Client: My target is a secretion system C-terminal sorting domain-containing protein from the Bacteroidota/Chlorobiota group: MELTIPFAVEGSPQKCVIELRDLSSRPIHRVFQGICQPGVHTIQFNLRTLPQPLDAGIYLLSVEIGQQQETRLVQYMP

My starting nanobody is: QVQLVESGGGLVQAEGSLRLSCLVSGDIPPLYLLGWYRQAPGKQREFVARIVSVGITAYADSVRGRFTISKDNSKKTLYLQMGSLQPEDTAVYYCRLEDFDPYWGQGTQVTVSS

In silico complex, binder last:
Amino acid sequence: MELTIPFAVEGSPQKCVIELRDLSSRPIHRVFQGICQPGVHTIQFNLRTLPQPLDAGIYLLSVEIGQQQETRLVQYMP
Amino acid sequence: QVQLVESGGGLVQAEGSLRLSCLVSGDIPPLYLLGWYRQAPGKQREFVARIVSVGITAYADSVRGRFTISKDNSKKTLYLQMGSLQPEDTAVYYCRLEDFDPYWGQGTQVTVSS
Repeated sequence: MELTIPFAVEGSPQKCVIELRDLSSRPIHRVFQGICQPGVHTIQFNLRTLPQPLDAGIYLLSVEIGQQQETRLVQYMP
Repeated sequence: QVQLVESGGGLVQAEGSLRLSCLVSGDIPPLYLLGWYRQAPGKQREFVARIVSVGITAYADSVRGRFTISKDNSKKTLYLQMGSLQPEDTAVYYCRLEDFDPYWGQGTQVTVSS
């Protein structure tokens, strides 16, 4: 299963962190970390590449841009 | 457009109980994530509990077994039942629609005295 993760950076370059978590907010995998320029970005990530297989279920994708954080639902069905 | 209004905070003795409420108004998507966060003075906001629209719940390790999240769809209200309260549970508590809008409500103060 491949995820397409769009996000936008406003104004100046910001530190961006994208992390897969379980429903209790425990970290599973750091999908991306880096400095992103202003503009719209898209990250592609294939859940099948994880070193530990995921069970079917609902997970969280934490998208942190500078001081702001949002959380997105991910439903995984292998 | 969604609005969230917290209530039910107050002063309570250690080992006591308190129930927080969050009134949800507006149209929300069929699959949504509602949660409670808290912030103690001088600390970062931290996750407490969440419920997915299909009824699945999850808790931070520090509150598991003591707190219960629930919702009443007919009243459009999210609840947090807090039991066995300790002074470290003292914080402003916020409810959120986590996957739709980064909106923070005003919060409700919970103070647990020893």

Where do they meet?

Consultant: Numbering each chain sequentially, the target site comprises loop residues D22 to R26 and strand residues I58, L60 and Q69 to L73. In the nanobody's CDR1, L31 and L33 rest on target L73, and L33 also on target T71. In CDR2, R50, A58 and Y59 engage the target loop, as do framework residues F47, D61 and R64. All structures and binding verdicts here are computed, with no experiment behind them.

Client: What does R50S/R96Q do in the opening round?

Consultant: It is predicted to impair binding, and no reliable pose emerges. R50 hydrogen-bonds to target S25 and the target L23 backbone while lying against target L60, whereas R96 in CDR3 only grazes target Q69. Serine is probably too short to replace R50, though neither mutation is tested alone.

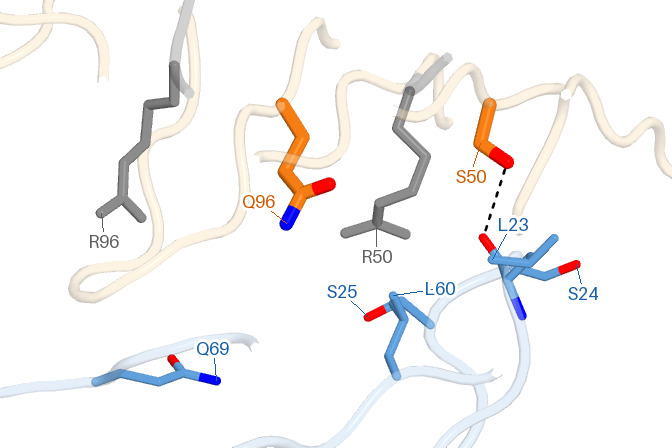
R50S/R96Q near target L23, S24, S25, L60 and Q69, with old side chains gray, new ones orange and target residues blue. Throughout, dashed lines are the polar contacts of just the one model drawn; the text counts only contacts that most of the models share.

Client: What about L31F/I56Y/D99Y, one mutation in each CDR?

Consultant: Predicted binding is weaker, so the parent sequence, our best so far, stays. Originally L31 sits on target L73, I56 skims target L23 and I58, and D99 brushes target T71. Three aromatic rings may crowd this surface, but without a dependable pose none can be singled out.

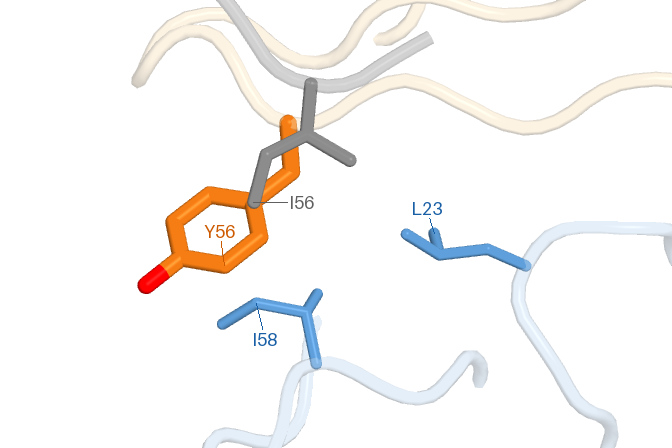
I56Y beside target L23 and I58.

Client: And V54S in CDR2?

Consultant: Predicted affinity is essentially unchanged, and the mutation is not kept. Neither valine nor serine makes a lasting target contact, which fits that result.

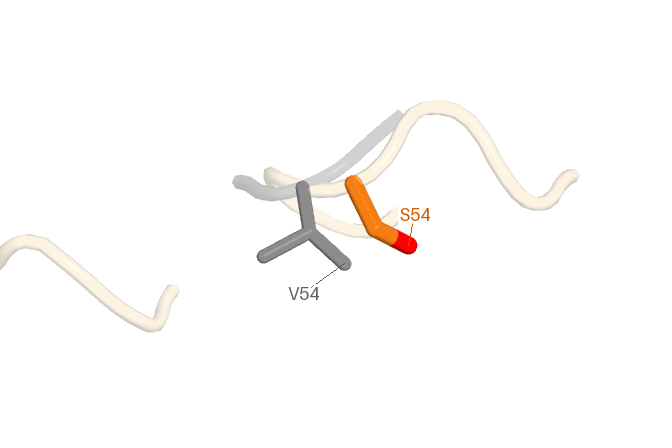
V54S, with no target residue near enough to draw.

Client: How does A58G/Y59N/F100Q fare?

Consultant: It is predicted to improve binding and becomes the parent sequence. G58 gives up alanine's packing against target L23, N59 keeps the backbone hydrogen bond to target S24, and CDR3 position 100 has no stable contact either way. Meanwhile R50 and V52 settle onto target L23, and L33 onto target L60. Smaller side chains may let the surfaces fit more closely, but the credit belongs to the group.

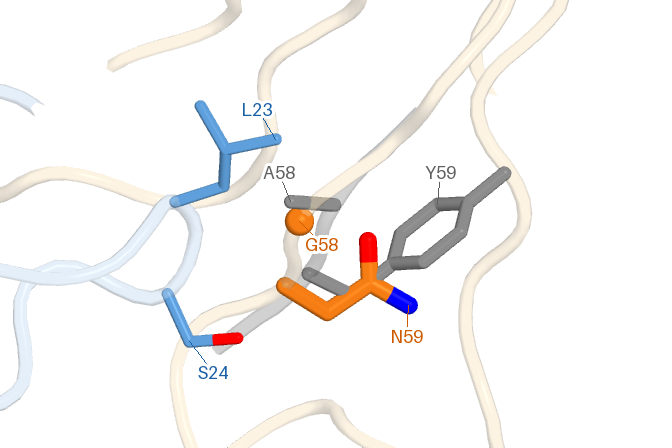
A58G/Y59N beside target L23 and S24.

Client: What if that asparagine is lengthened, with N59Q?

Consultant: The calculation has no real preference, so N59 stays. The hydrogen bond to target S24 persists, as expected for a bond made by the binder's backbone.

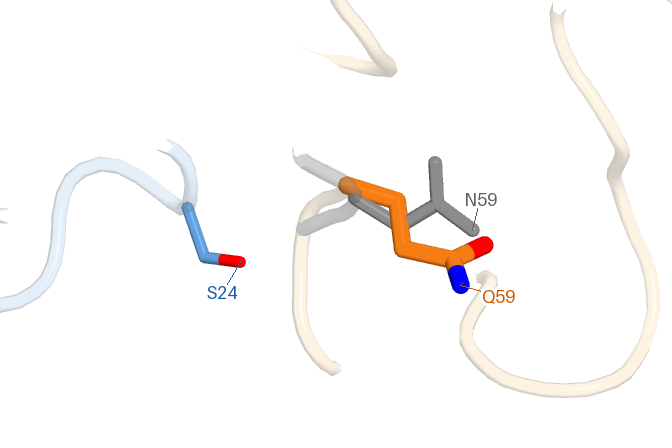
N59Q beside target S24.

Client: What happens with E98Q in CDR3?

Consultant: Predicted affinity is much lower, and the nanobody no longer docks convincingly. E98 only grazes target T71, so its contacts don't explain the drop. Glutamine is similar in size but neutral, suggesting that the charge matters, perhaps for the shape of CDR3.

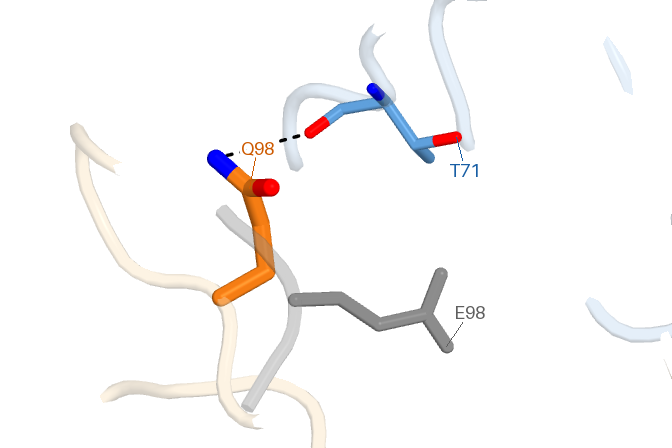
E98Q beside target T71.

Client: And L31V in CDR1?

Consultant: Predicted binding is about level, and L31 is retained. The shorter valine nearly loses touch with target L73, but binder V52 gains contact with that leucine, possibly compensating.

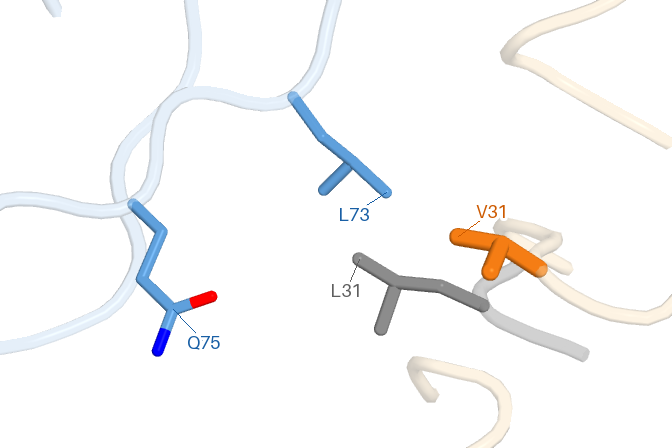
L31V near target L73 and Q75.

Client: What does a round with N59S show?

Consultant: It is a comparable predicted binder, and the parent sequence stands. Serine preserves the backbone hydrogen bond to target S24, just as tyrosine, asparagine and glutamine do, so that bond appears indifferent to the side chain.

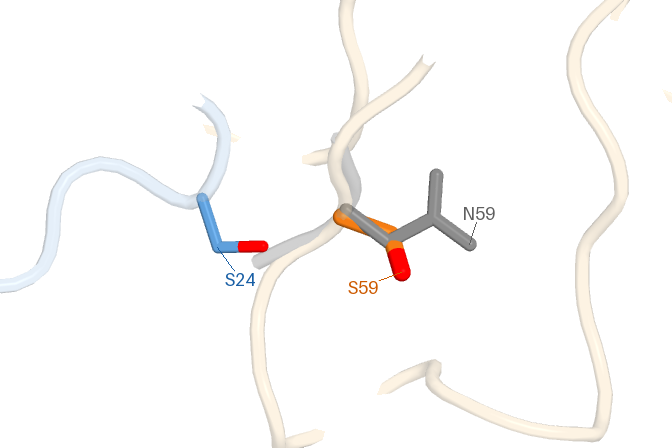
N59S beside target S24.

Client: How about D99E in CDR3?

Consultant: Predicted affinity hardly moves, so D99 remains. Aspartate skims target T71, R72 and L73, while the longer glutamate lies against the latter two and hydrogen-bonds to the target L73 backbone. Extra contacts do not necessarily make a better prediction.

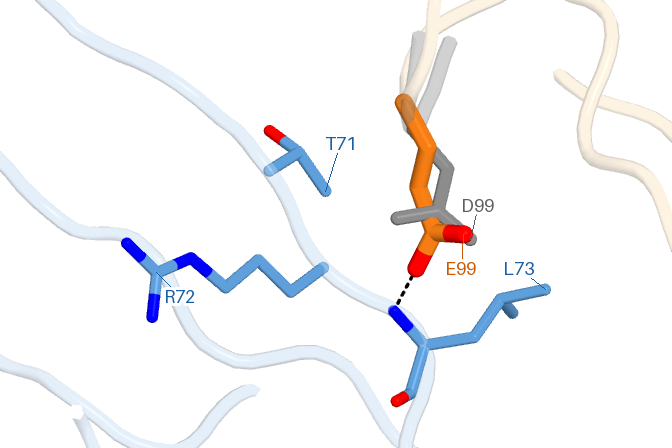
D99E near target T71, R72 and L73.

Client: What comes of P30S/V54S?

Consultant: The pair is favored by the calculation and is carried forward. Neither serine holds a target contact, nor does the original P30 in CDR1. V54's faint touch on target I58 disappears, as does L33's packing against target L60, so contacts don't explain the gain. Since V54S alone is neutral in the starting design, replacing proline may help by relaxing CDR1, but P30S is not isolated.

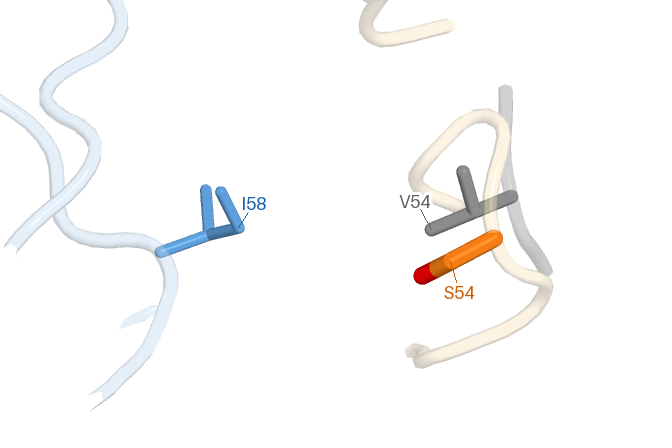
V54S near target I58.

Client: And L31Y/L33D/T57V?

Consultant: That is a far poorer predicted binder, with no trustworthy pose. In the parent sequence both leucines cover target L73, and T57 in CDR2 brushes target L23. Burying a charged aspartate against leucine is usually costly, making L33D a plausible cause, although the other mutations may contribute.

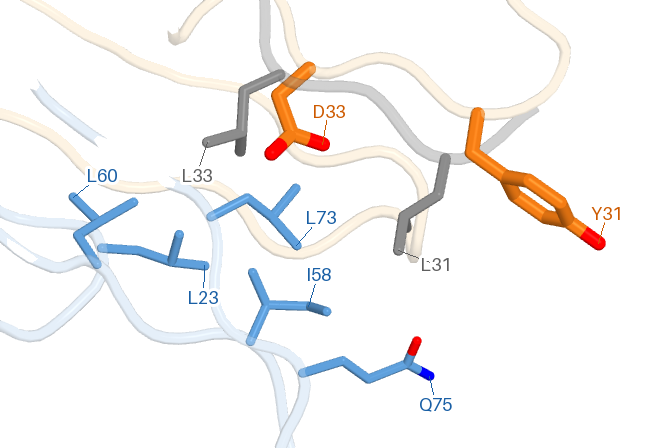
L31Y/L33D, with the variant overlaid on the earlier pose, near target L23, I58, L60, L73 and Q75.

Client: What about L31Y/G58Y?

Consultant: It is disfavored by the calculation. Binder position 31 trades target L73 for target I58, Y58 leans on target L23, and the nanobody shifts. R50 loses its hydrogen bond to target S25 and its packing against target L23 and L60. The rings seem to find their contacts at R50's expense.

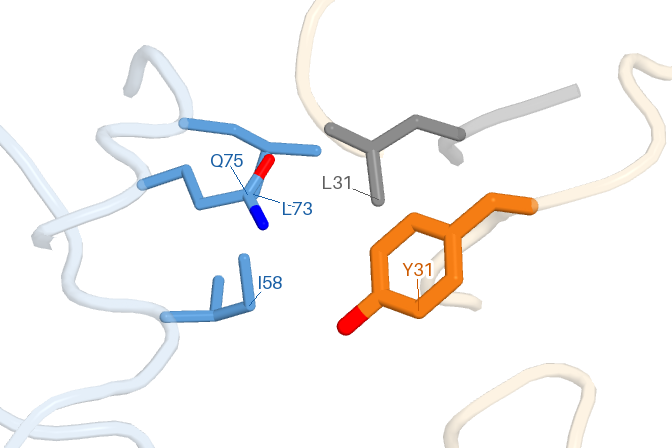
L31Y near target I58, L73 and Q75.

Client: What does reversing a charge with D99R do?

Consultant: Predicted binding is weaker. Aspartate lightly touches target T71 and L73, and arginine grazes only the former, though binder E98 now rests on that threonine. A positive charge may be unwelcome near target R72.

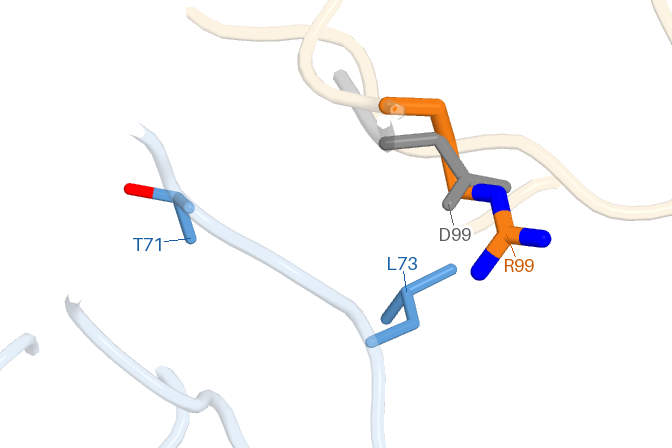
D99R near target T71 and L73.

Client: How does V52T/G58A in CDR2 turn out?

Consultant: It is predicted to impair binding severely, leaving no credible pose. V52 nestles against target L23 and I58 in the parent sequence, while G58 skims target L23 and S24. Threonine would bring a hydroxyl into a hydrophobic patch. Because the starting design docks with A58, I suspect V52T more, but the two are not separated.

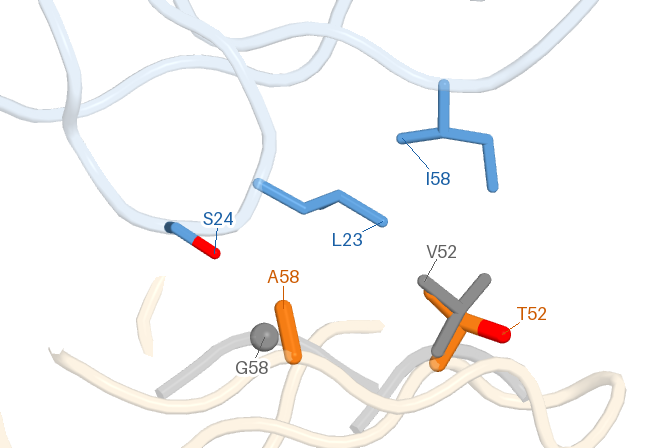
V52T/G58A near target L23, S24 and I58.

Client: And D99K?

Consultant: Predicted affinity is lower, even though lysine lies against target R72 where aspartate only brushes target T71 and L73. With glutamate tolerated and both basic residues disfavored, charge is a likelier explanation than length.

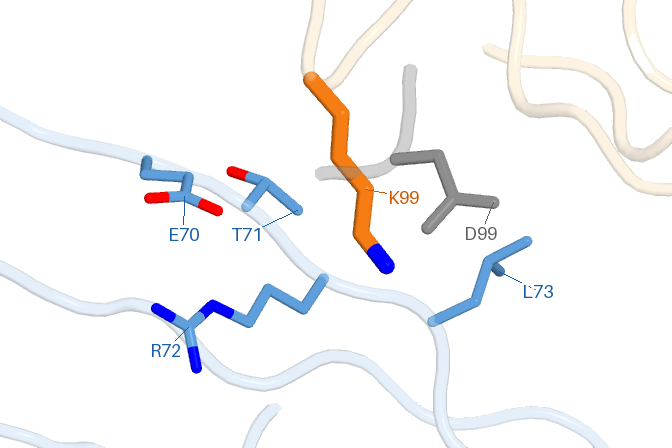
D99K near target E70, T71, R72 and L73.

Client: What about D101P, further along CDR3?

Consultant: Predicted binding is much stronger, and this becomes the parent sequence. D101 has no lasting contact, and proline merely grazes target E70. The gains lie elsewhere: R96 hydrogen-bonds to both the side chain and backbone of target Q69, and E98 settles on target T71, although R50 loses its packing against target L23. Proline may hold CDR3 in a suitable shape, and removing an acid near target E70 may ease repulsion.

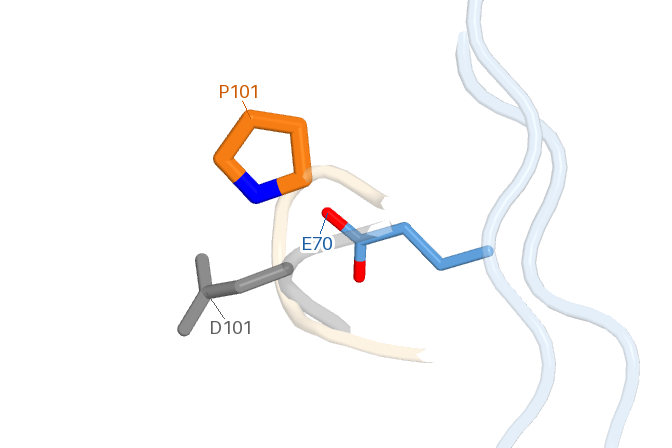
D101P beside target E70, with the old binder overlaid on the new pose.

Client: What does V52I/P102I do?

Consultant: It is strongly disfavored by the calculation. I52 keeps valine's contact with target L73 and adds target I58, and L33 gains target T71. In CDR3, however, I102 loses proline's light touch on target Q69 and E70, E98 no longer rests on target T71, and Q100 comes off target E70. Losing P102 may loosen the loop, though V52I could share the blame.

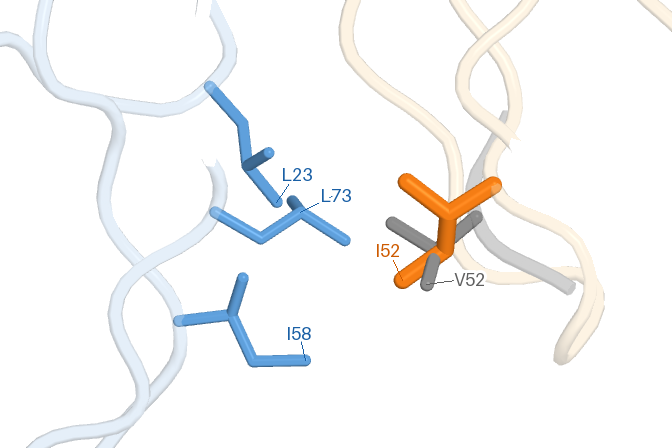
V52I near target L23, I58 and L73.

Client: Which design is best overall?

Consultant: The one carrying P30S/V54S/A58G/Y59N/F100Q/D101P. It is a far better predicted binder than the start, although confidence in its modelled interface is only moderate. Its sequence is: QVQLVESGGGLVQAEGSLRLSCLVSGDIPSLYLLGWYRQAPGKQREFVARIVSSGITGNADSVRGRFTISKDNSKKTLYLQMGSLQPEDTAVYYCRLEDQPPYWGQGTQVTVSS

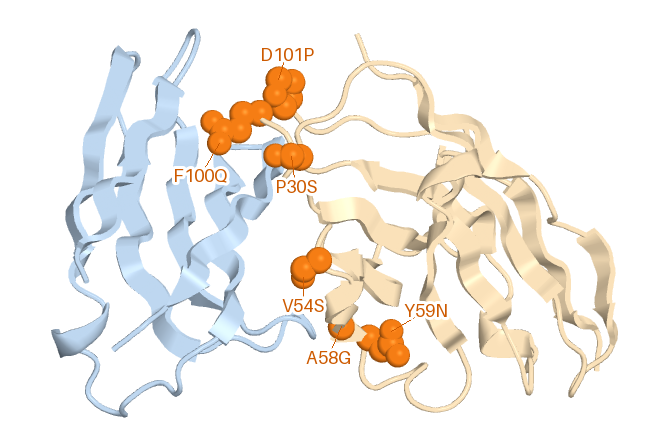
The final complex, with the target pale blue, the binder pale orange and side chains that differ from the start as orange spheres.

Client: So what does this target want from a binder?

Consultant: The predictions favor aliphatic side chains over target L73, supplied by binder L31, L33 and V52. At the target loop, they favor a long hydrogen-bond donor, R50, reaching target L23 and S25. Binder position 59 bonds to target S24 through its backbone and accepts several side chains. Aromatic F47 covers target S24 and S25, and acidic D61 forms a salt bridge with target R26, though neither is varied.

Along target Q69 to R72, the predictions favor a CDR3 with prolines at 101 and 102, R96 donating hydrogen bonds, Q100 lying against the strand, and acids at 98 and 99.

They disfavor neutralizing binder E98 or making position 99 positive. With less certainty, because the mutations come in groups, they also argue against shortening R50, replacing P102, putting aromatics at binder position 31, enlarging G58, or placing polar groups at binder positions 33 and 52.